# A two-helix minibinder against a bacterial copper(I)-binding protein

The target is a copper(I)-binding protein from Pseudomonadota, and the sequence shown may be one domain of it.

Target sequence: MLRILMATLLATFCTLATAHEFTVGSLRIDHPWSRALPPNAPAGAAYMVIHNEGTDADALVSASTPIADKAELHTHVMSGEVMKMQQVESVAIPAGGEARFAPGGNHVMLFGLKKPLVAGESFPLTLVFEKAGAVDVEVKIEQDAPAADEHMNH

The site runs along the target's largely nonpolar N-terminal helix and onto the neighbouring strands and loops. A 91-residue minibinder meets it with two helices.

Starting binder: SETSRIQAQMDAAIAALDIAYVLYNIPLEIRYERLMRKAKGDGKKQRRIRIINLLGMIISAILFLAAVARTKKYYRRRLREANERRRAAQQ

Backbone model:
Amino acid sequence: MLRILMATLLATFCTLATAHEFTVGSLRIDHPWSRALPPNAPAGAAYMVIHNEGTDADALVSASTPIADKAELHTHVMSGEVMKMQQVESVAIPAGGEARFAPGGNHVMLFGLKKPLVAGESFPLTLVFEKAGAVDVEVKIEQDAPAADEHMNH
Amino acid sequence: SETSRIQAQMDAAIAALDIAYVLYNIPLEIRYERLMRKAKGDGKKQRRIRIINLLGMIISAILFLAAVARTKKYYRRRLREANERRRAAQQ
């Protein structure tokens, strides 16, 4: 039965990987996700990887979603010895490169959530790029990733 | 919208490849089990059958991944063209 097991696992992996990709212009947005939050959480965050397969640089300049009052682009920067979260007007997507949105890095902050973020559900998010234009993606709500907690929060 | 339809088509095409790949491997698994049963007690022959089966698994996986990659490339091109038409209409 090894052949059937490996074929099924590979096929399932390819289906899951494909279901989480979105394309606009020369940009490919991989795996938009958000962490599940308890009811009445004041804010959430969305993460993804944006690949630029083109020859011109682009930039993410805004985001919006019907499930929040507003969305902002944020990053973490070192200010002396302190890592602080800072709103930015745009996130650059280098030509032939990528921009990663991950905990502790770039992210889309969602303020004024209108509903709880429940694991297994999804919500729409509109991303506006300077050159590629607007694209609607589906953000999958996930439990915390074990890799994100690899150091075991004390 | 046109981009939503194209993405749904890509999802369906990948699902069809998944199903075909699994179905393709079923008769090969049945044949492998039969050959191993016939070679019971002959360890040298059984090892040869295992190696040939492993090579077959690797080749079929490579062909499947290539088919998925070609399918994704085709639909990504269609999505890119659809976005270019949308952008041109906004000018």

All structures and binding effects described here are computed, and none has been measured in the laboratory. Each step edits the binder and compares the result with the baseline, the best design up to that point.

## Step 1: G56L and K73R

Both edits fall in the binder's second helix, where Gly56 grazes target Arg3 and Lys73 has no lasting partner. The variant is predicted to bind worse and cannot be placed reliably. Leucine may suit the charged Arg3 poorly, but the two edits cannot be separated.

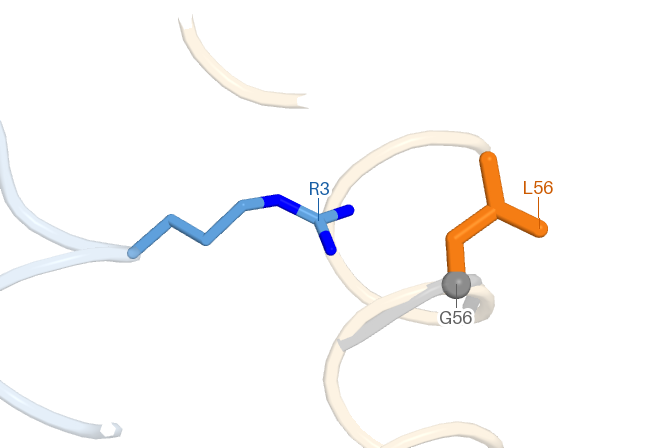
G56L overlaid on the baseline's pose, with the old residue gray, the new one orange and target Arg3 blue. Dashes in these pictures mark polar contacts in a single prediction; a bond that most other predictions lack is treated as absent in the text.

## Step 2: I26V and R87H

Ile26, in the first helix, rests against target Ile4, while Arg87, in the second, hydrogen-bonds to the backbone of target Lys131. The score is essentially unchanged, and the baseline stays. Valine still reaches Ile4, and histidine trades the hydrogen bond for contact with target Gly133.

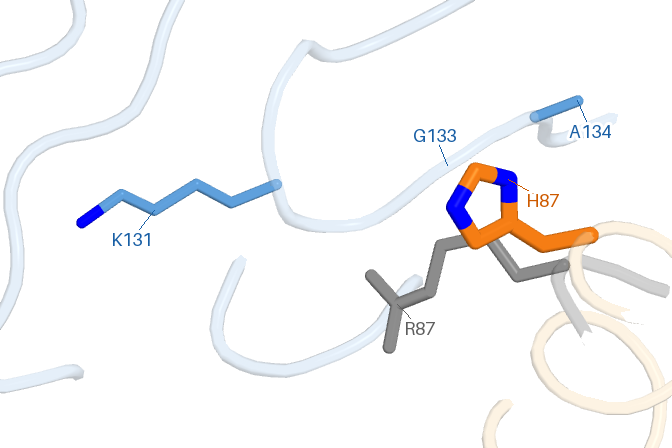
R87H near target Lys131, Gly133 and Ala134, with the old binder overlaid on the new pose.

## Step 3: D18E and N53Q

First-helix Asp18 touches target Ala11 and hydrogen-bonds to Thr15; second-helix Asn53 hydrogen-bonds to target Arg3. The modelled interface deteriorates, leaving no trustworthy pose. Each edit adds a methylene, which could push a polar group past its partner, though either alone might be responsible.

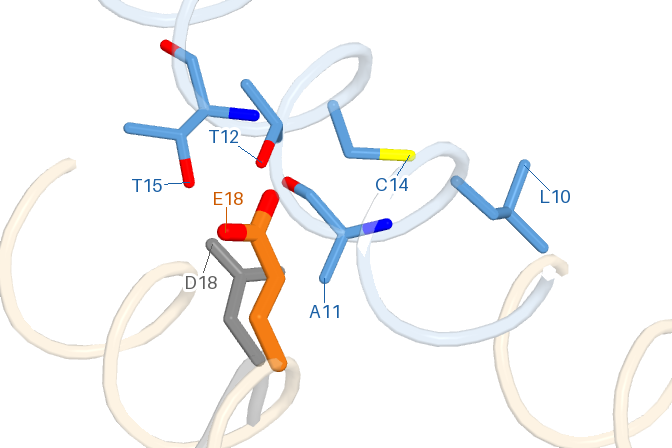
D18E overlaid on the baseline's pose, beside target Leu10, Ala11, Thr12, Cys14 and Thr15.

## Step 4: D18S

Asp18, facing target Ala11 and Thr15, now changes alone. The design is predicted to bind better and becomes the baseline. Serine keeps both contacts and adds a hydrogen bond to the Ala11 backbone. A small, neutral hydroxyl probably fits this uncharged surface better than a carboxylate, and it can donate a hydrogen bond as well as accept one.

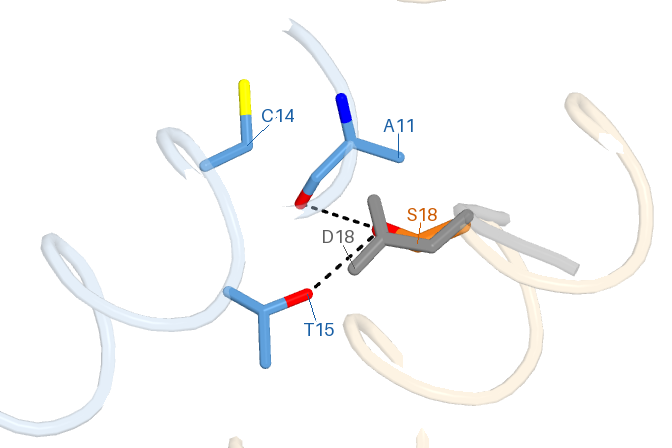
D18S with target Ala11, Cys14 and Thr15.

## Step 5: N25E and G56E

First-helix Asn25 hydrogen-bonds to target Arg3 and lies against Ala7, while Gly56 just brushes Arg3. Predicted binding holds level, and neither edit is kept. Both glutamates form salt bridges with Arg3, so the cost of stripping water from the charges may offset their attraction.

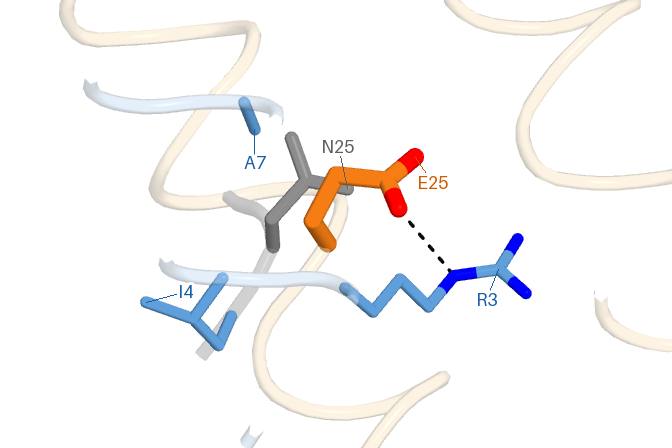
N25E with target Arg3, Ile4 and Ala7.

## Step 6: A15K and E29I

In the first helix, Ala15 skims target Thr15, and Glu29 hydrogen-bonds to the backbone of target Met1 while touching Met1, Arg3 and Ile4. The pair is inferior by the score. Lysine gains nothing, isoleucine loses Met1, and binder Ile26 parts from Ile4. Weaker anchoring at the tip of the target helix is a plausible cause.

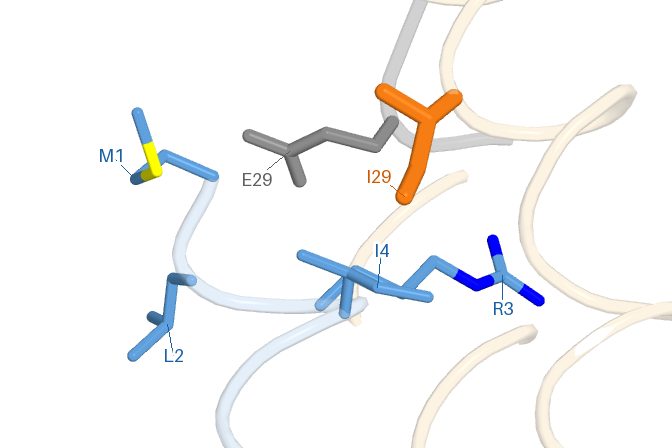
E29I with target Met1, Leu2, Arg3 and Ile4.

## Step 7: D11R

Asp11, in the first helix, makes only glancing contact with target Thr18 and Ala19. The modelled interface is about as good as before, so the baseline stands. Arginine hydrogen-bonds to the backbone of target Glu21, but a bond from so flexible a side chain may be worth little.

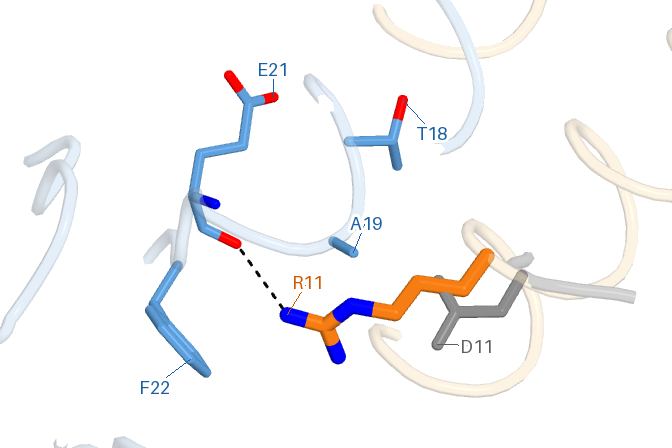
D11R with target Thr18, Ala19, Glu21 and Phe22.

## Step 8: F64Y and R87K

In the second helix, Phe64 covers target Leu10, Ala11 and Cys14, and Arg87 now only grazes target Ala132. The modelled interface improves, and both edits are carried forward. Tyrosine preserves the aromatic packing, while lysine hydrogen-bonds to the backbone of target Lys131. That bond may help, but neither edit is tested alone.

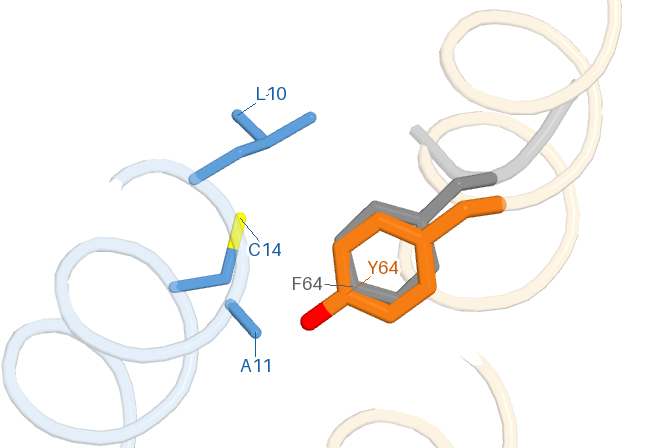
F64Y with target Leu10, Ala11 and Cys14.

## Step 9: V22A and R86L

First-helix Val22 lightly touches target Ile4, Ala7, Thr8 and Ala11, and second-helix Arg86 brushes target Ala134. This variant is predicted to bind worse. Neither shorter replacement keeps a stable contact, which suggests that even light touches can contribute.

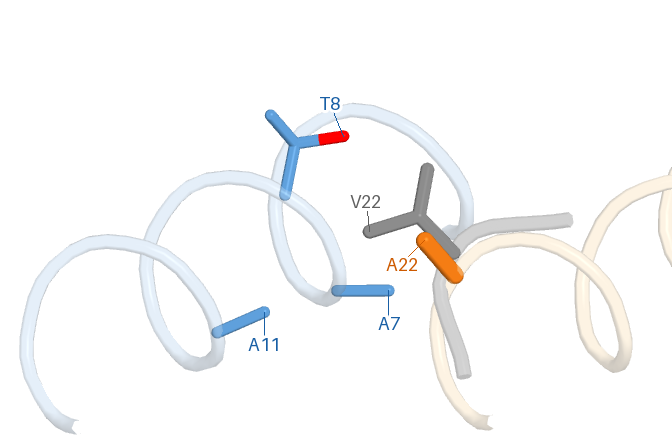
V22A with target Ala7, Thr8 and Ala11.

## Step 10: N53Y and N83Y

Asn53 hydrogen-bonds to target Arg3, and Asn83, farther along the second helix, lies against target Val24. By the score, the result is inferior. Tyr53 still bonds to the Arg3 backbone, and Tyr83 reaches target Gly25, Ala132 and the Lys131 backbone. However, binder Glu29 loses Arg3 and binder Lys87 loses its hydrogen bond, so the rings may displace useful neighbours.

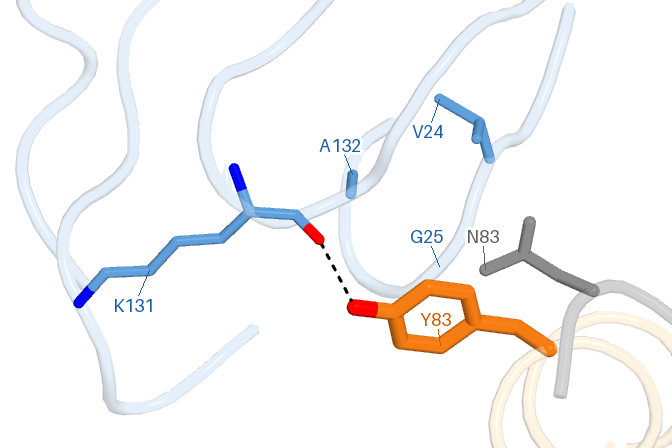
N83Y with target Val24, Gly25, Lys131 and Ala132.

## Step 11: T3Q and L28M

In the first helix, Thr3 has no regular partner and Leu28 leans on target Arg3. The variant is superior by the score and becomes the baseline. Glutamine reaches the backbone of target Ala134 with a hydrogen bond, while methionine maintains the Arg3 contact. Either the added reach or methionine's flexibility could account for the gain.

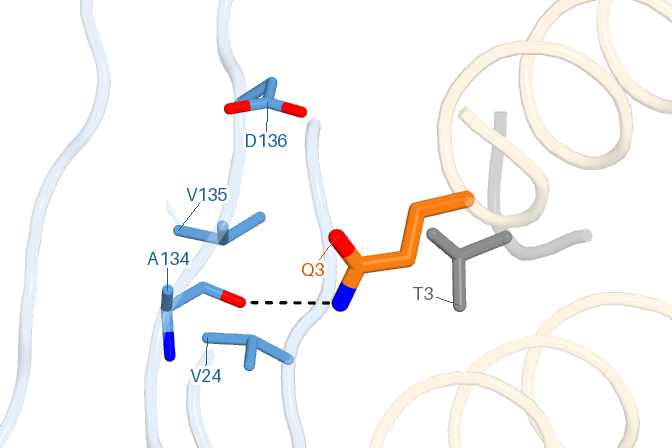
T3Q with target Val24, Ala134, Val135 and Asp136.

## Step 12: N25V

Asn25 hydrogen-bonds to target Arg3 and packs against both it and Ala7. With valine in its place, the design is predicted to bind far worse. Valine keeps the packing and adds target Ile4, but cannot supply the hydrogen bond. Binder Tyr21, Met28 and Met57 also lose contacts. Since glutamate was tolerated here in step 5, Arg3 probably needs a polar partner at this position.

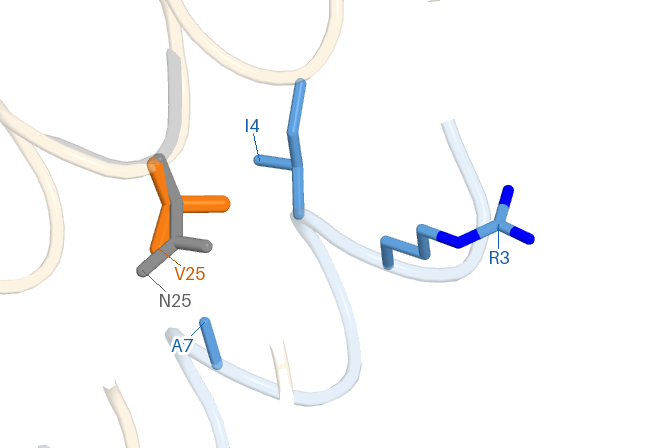
N25V with target Arg3, Ile4 and Ala7.

## Step 13: Q7I and N83I

First-helix Gln7 hydrogen-bonds to the backbone of target Glu21 and touches Phe22; Asn83 bonds to the backbone of target Ala132 and touches Val24. The modelled interface deteriorates sharply, and no dependable pose emerges. Isoleucine's side chain can make neither bond, a likely cause, although each edit's share is unknown.

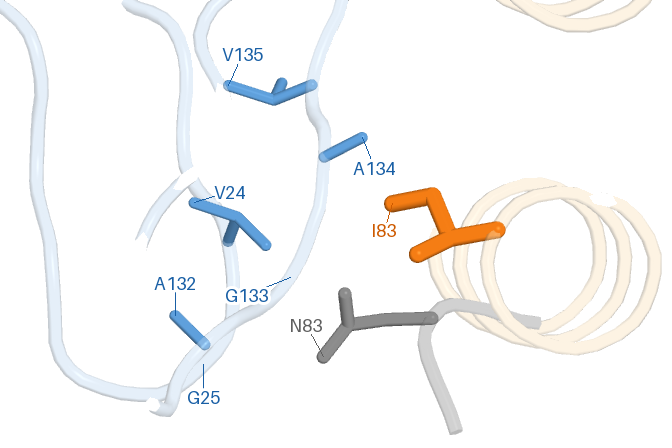
N83I with target Val24, Gly25 and Ala132 through Val135.

## Step 14: D11P and Y75F

Asp11 skims target Thr18 and Ala19, while second-helix Tyr75 has no consistent target contact. Predicted binding is better, and both edits join the baseline. Proline settles against Thr18 and Ala19, and Phe75 remains unengaged. Binder Gln7 and Leu79 gain contacts with target Thr23, while binder Ser1 and Gln3 lose their hydrogen bonds. Proline usually disrupts helices, but here it may reshape the first helix usefully; an indirect effect of Y75F is also possible.

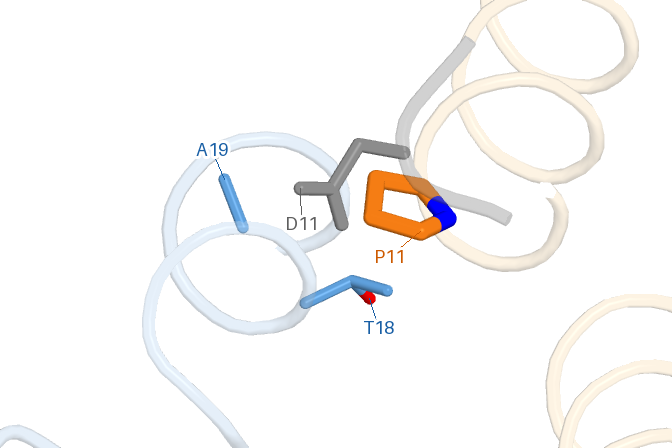
D11P with target Thr18 and Ala19.

## Step 15: M28F

Met28 rests against target Arg3. Phenylalanine leaves the score about level and is not adopted. The ring makes the same contact, while binder Asn53 loses its backbone bond to Arg3. The position appears to accept several large nonpolar side chains.

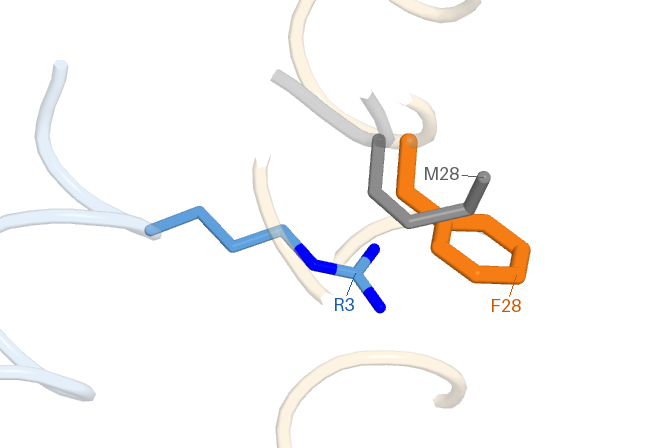
M28F with target Arg3.

## Step 16: E33P and R80H

First-helix Glu33 just reaches target Met1, and second-helix Arg80 lies across target Gly25. The design proves inferior by the score. Proline makes no lasting contact, and histidine only skims target Gly25 and Ser26. Lost reach, helix strain from proline, or both could be at work.

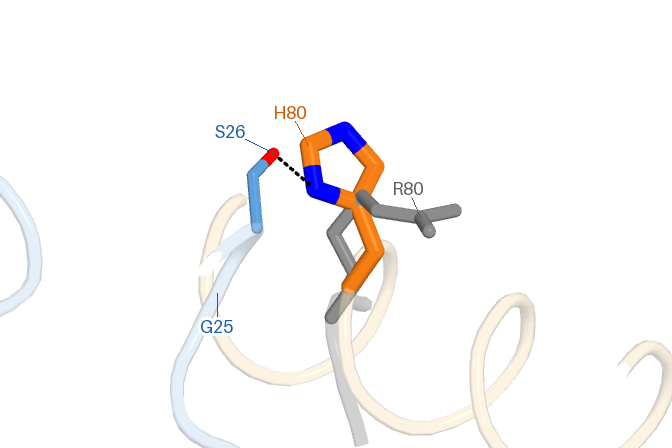
R80H with target Gly25 and Ser26.

## Step 17: Y64F and R76K

Tyr64 covers target Leu10, Ala11 and Cys14, while second-helix Arg76 forms salt bridges with target Glu21 and Glu53, close to the like charge of Arg28. The modelled interface deteriorates. Phenylalanine keeps the same partners, but lysine loses Glu53, and binder Lys72, Arg80 and Asn83 each shed a contact. Arginine's broad guanidinium group may span two carboxylates better, though the missing tyrosine hydroxyl could matter too.

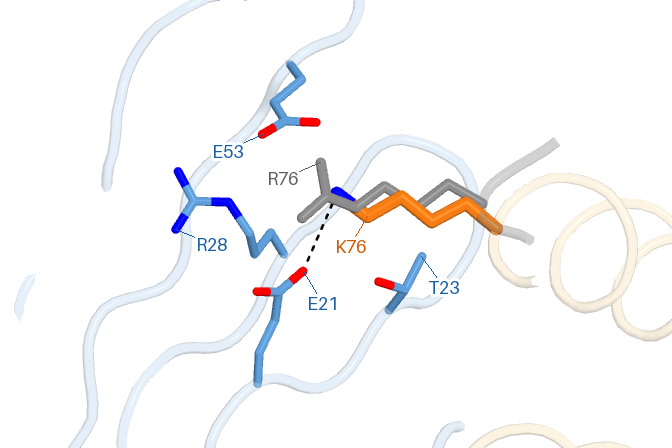
R76K with target Glu21, Thr23, Arg28 and Glu53.

## The resulting design

The best design is the baseline from step 14, carrying T3Q, D11P, D18S, L28M, F64Y, Y75F and R87K. It is predicted to bind far better than the starting binder, with a confidently modelled interface.

Final binder: SEQSRIQAQMPAAIAALSIAYVLYNIPMEIRYERLMRKAKGDGKKQRRIRIINLLGMIISAILYLAAVARTKKYFRRRLREANERRKAAQQ

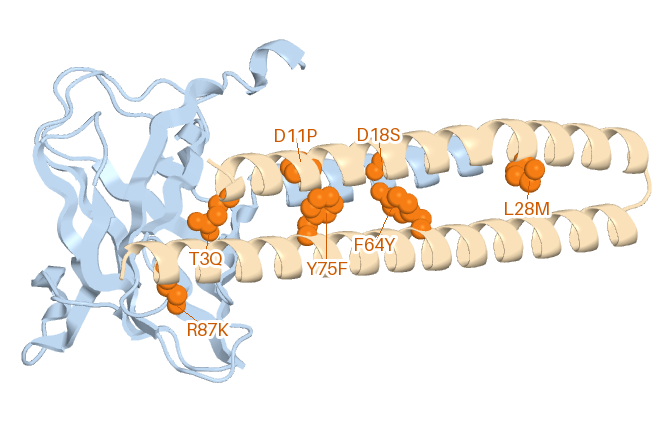
The final complex, with the target pale blue, the binder pale orange and the changed side chains as orange spheres.

## What this target wants

Along the target helix, the predictions favor nonpolar and aromatic cover from binder Tyr21, Ile26, Met57, Tyr64 and Leu65, with a small hydroxyl at position 18 and compact Pro11 near the helix's end. Around target Arg3 and Met1, they favor polar partners at binder positions 25, 29 and 53, with a large nonpolar side chain at 28.

On the strands and loops, the favored design pairs binder Lys72 and Arg76 with the target's glutamates, lays Arg80 over target Gly25, and offers hydrogen bonds to the target backbone from Gln7, Asn83, Arg86 and Lys87.

The predictions argue against replacing these polar groups with branched hydrocarbons, most clearly at position 25. Paired edits also caution against enlarging residues 18, 53 and 83 or trimming 22, 80 and 86. Extra salt bridges to Arg3 bring no predicted gain.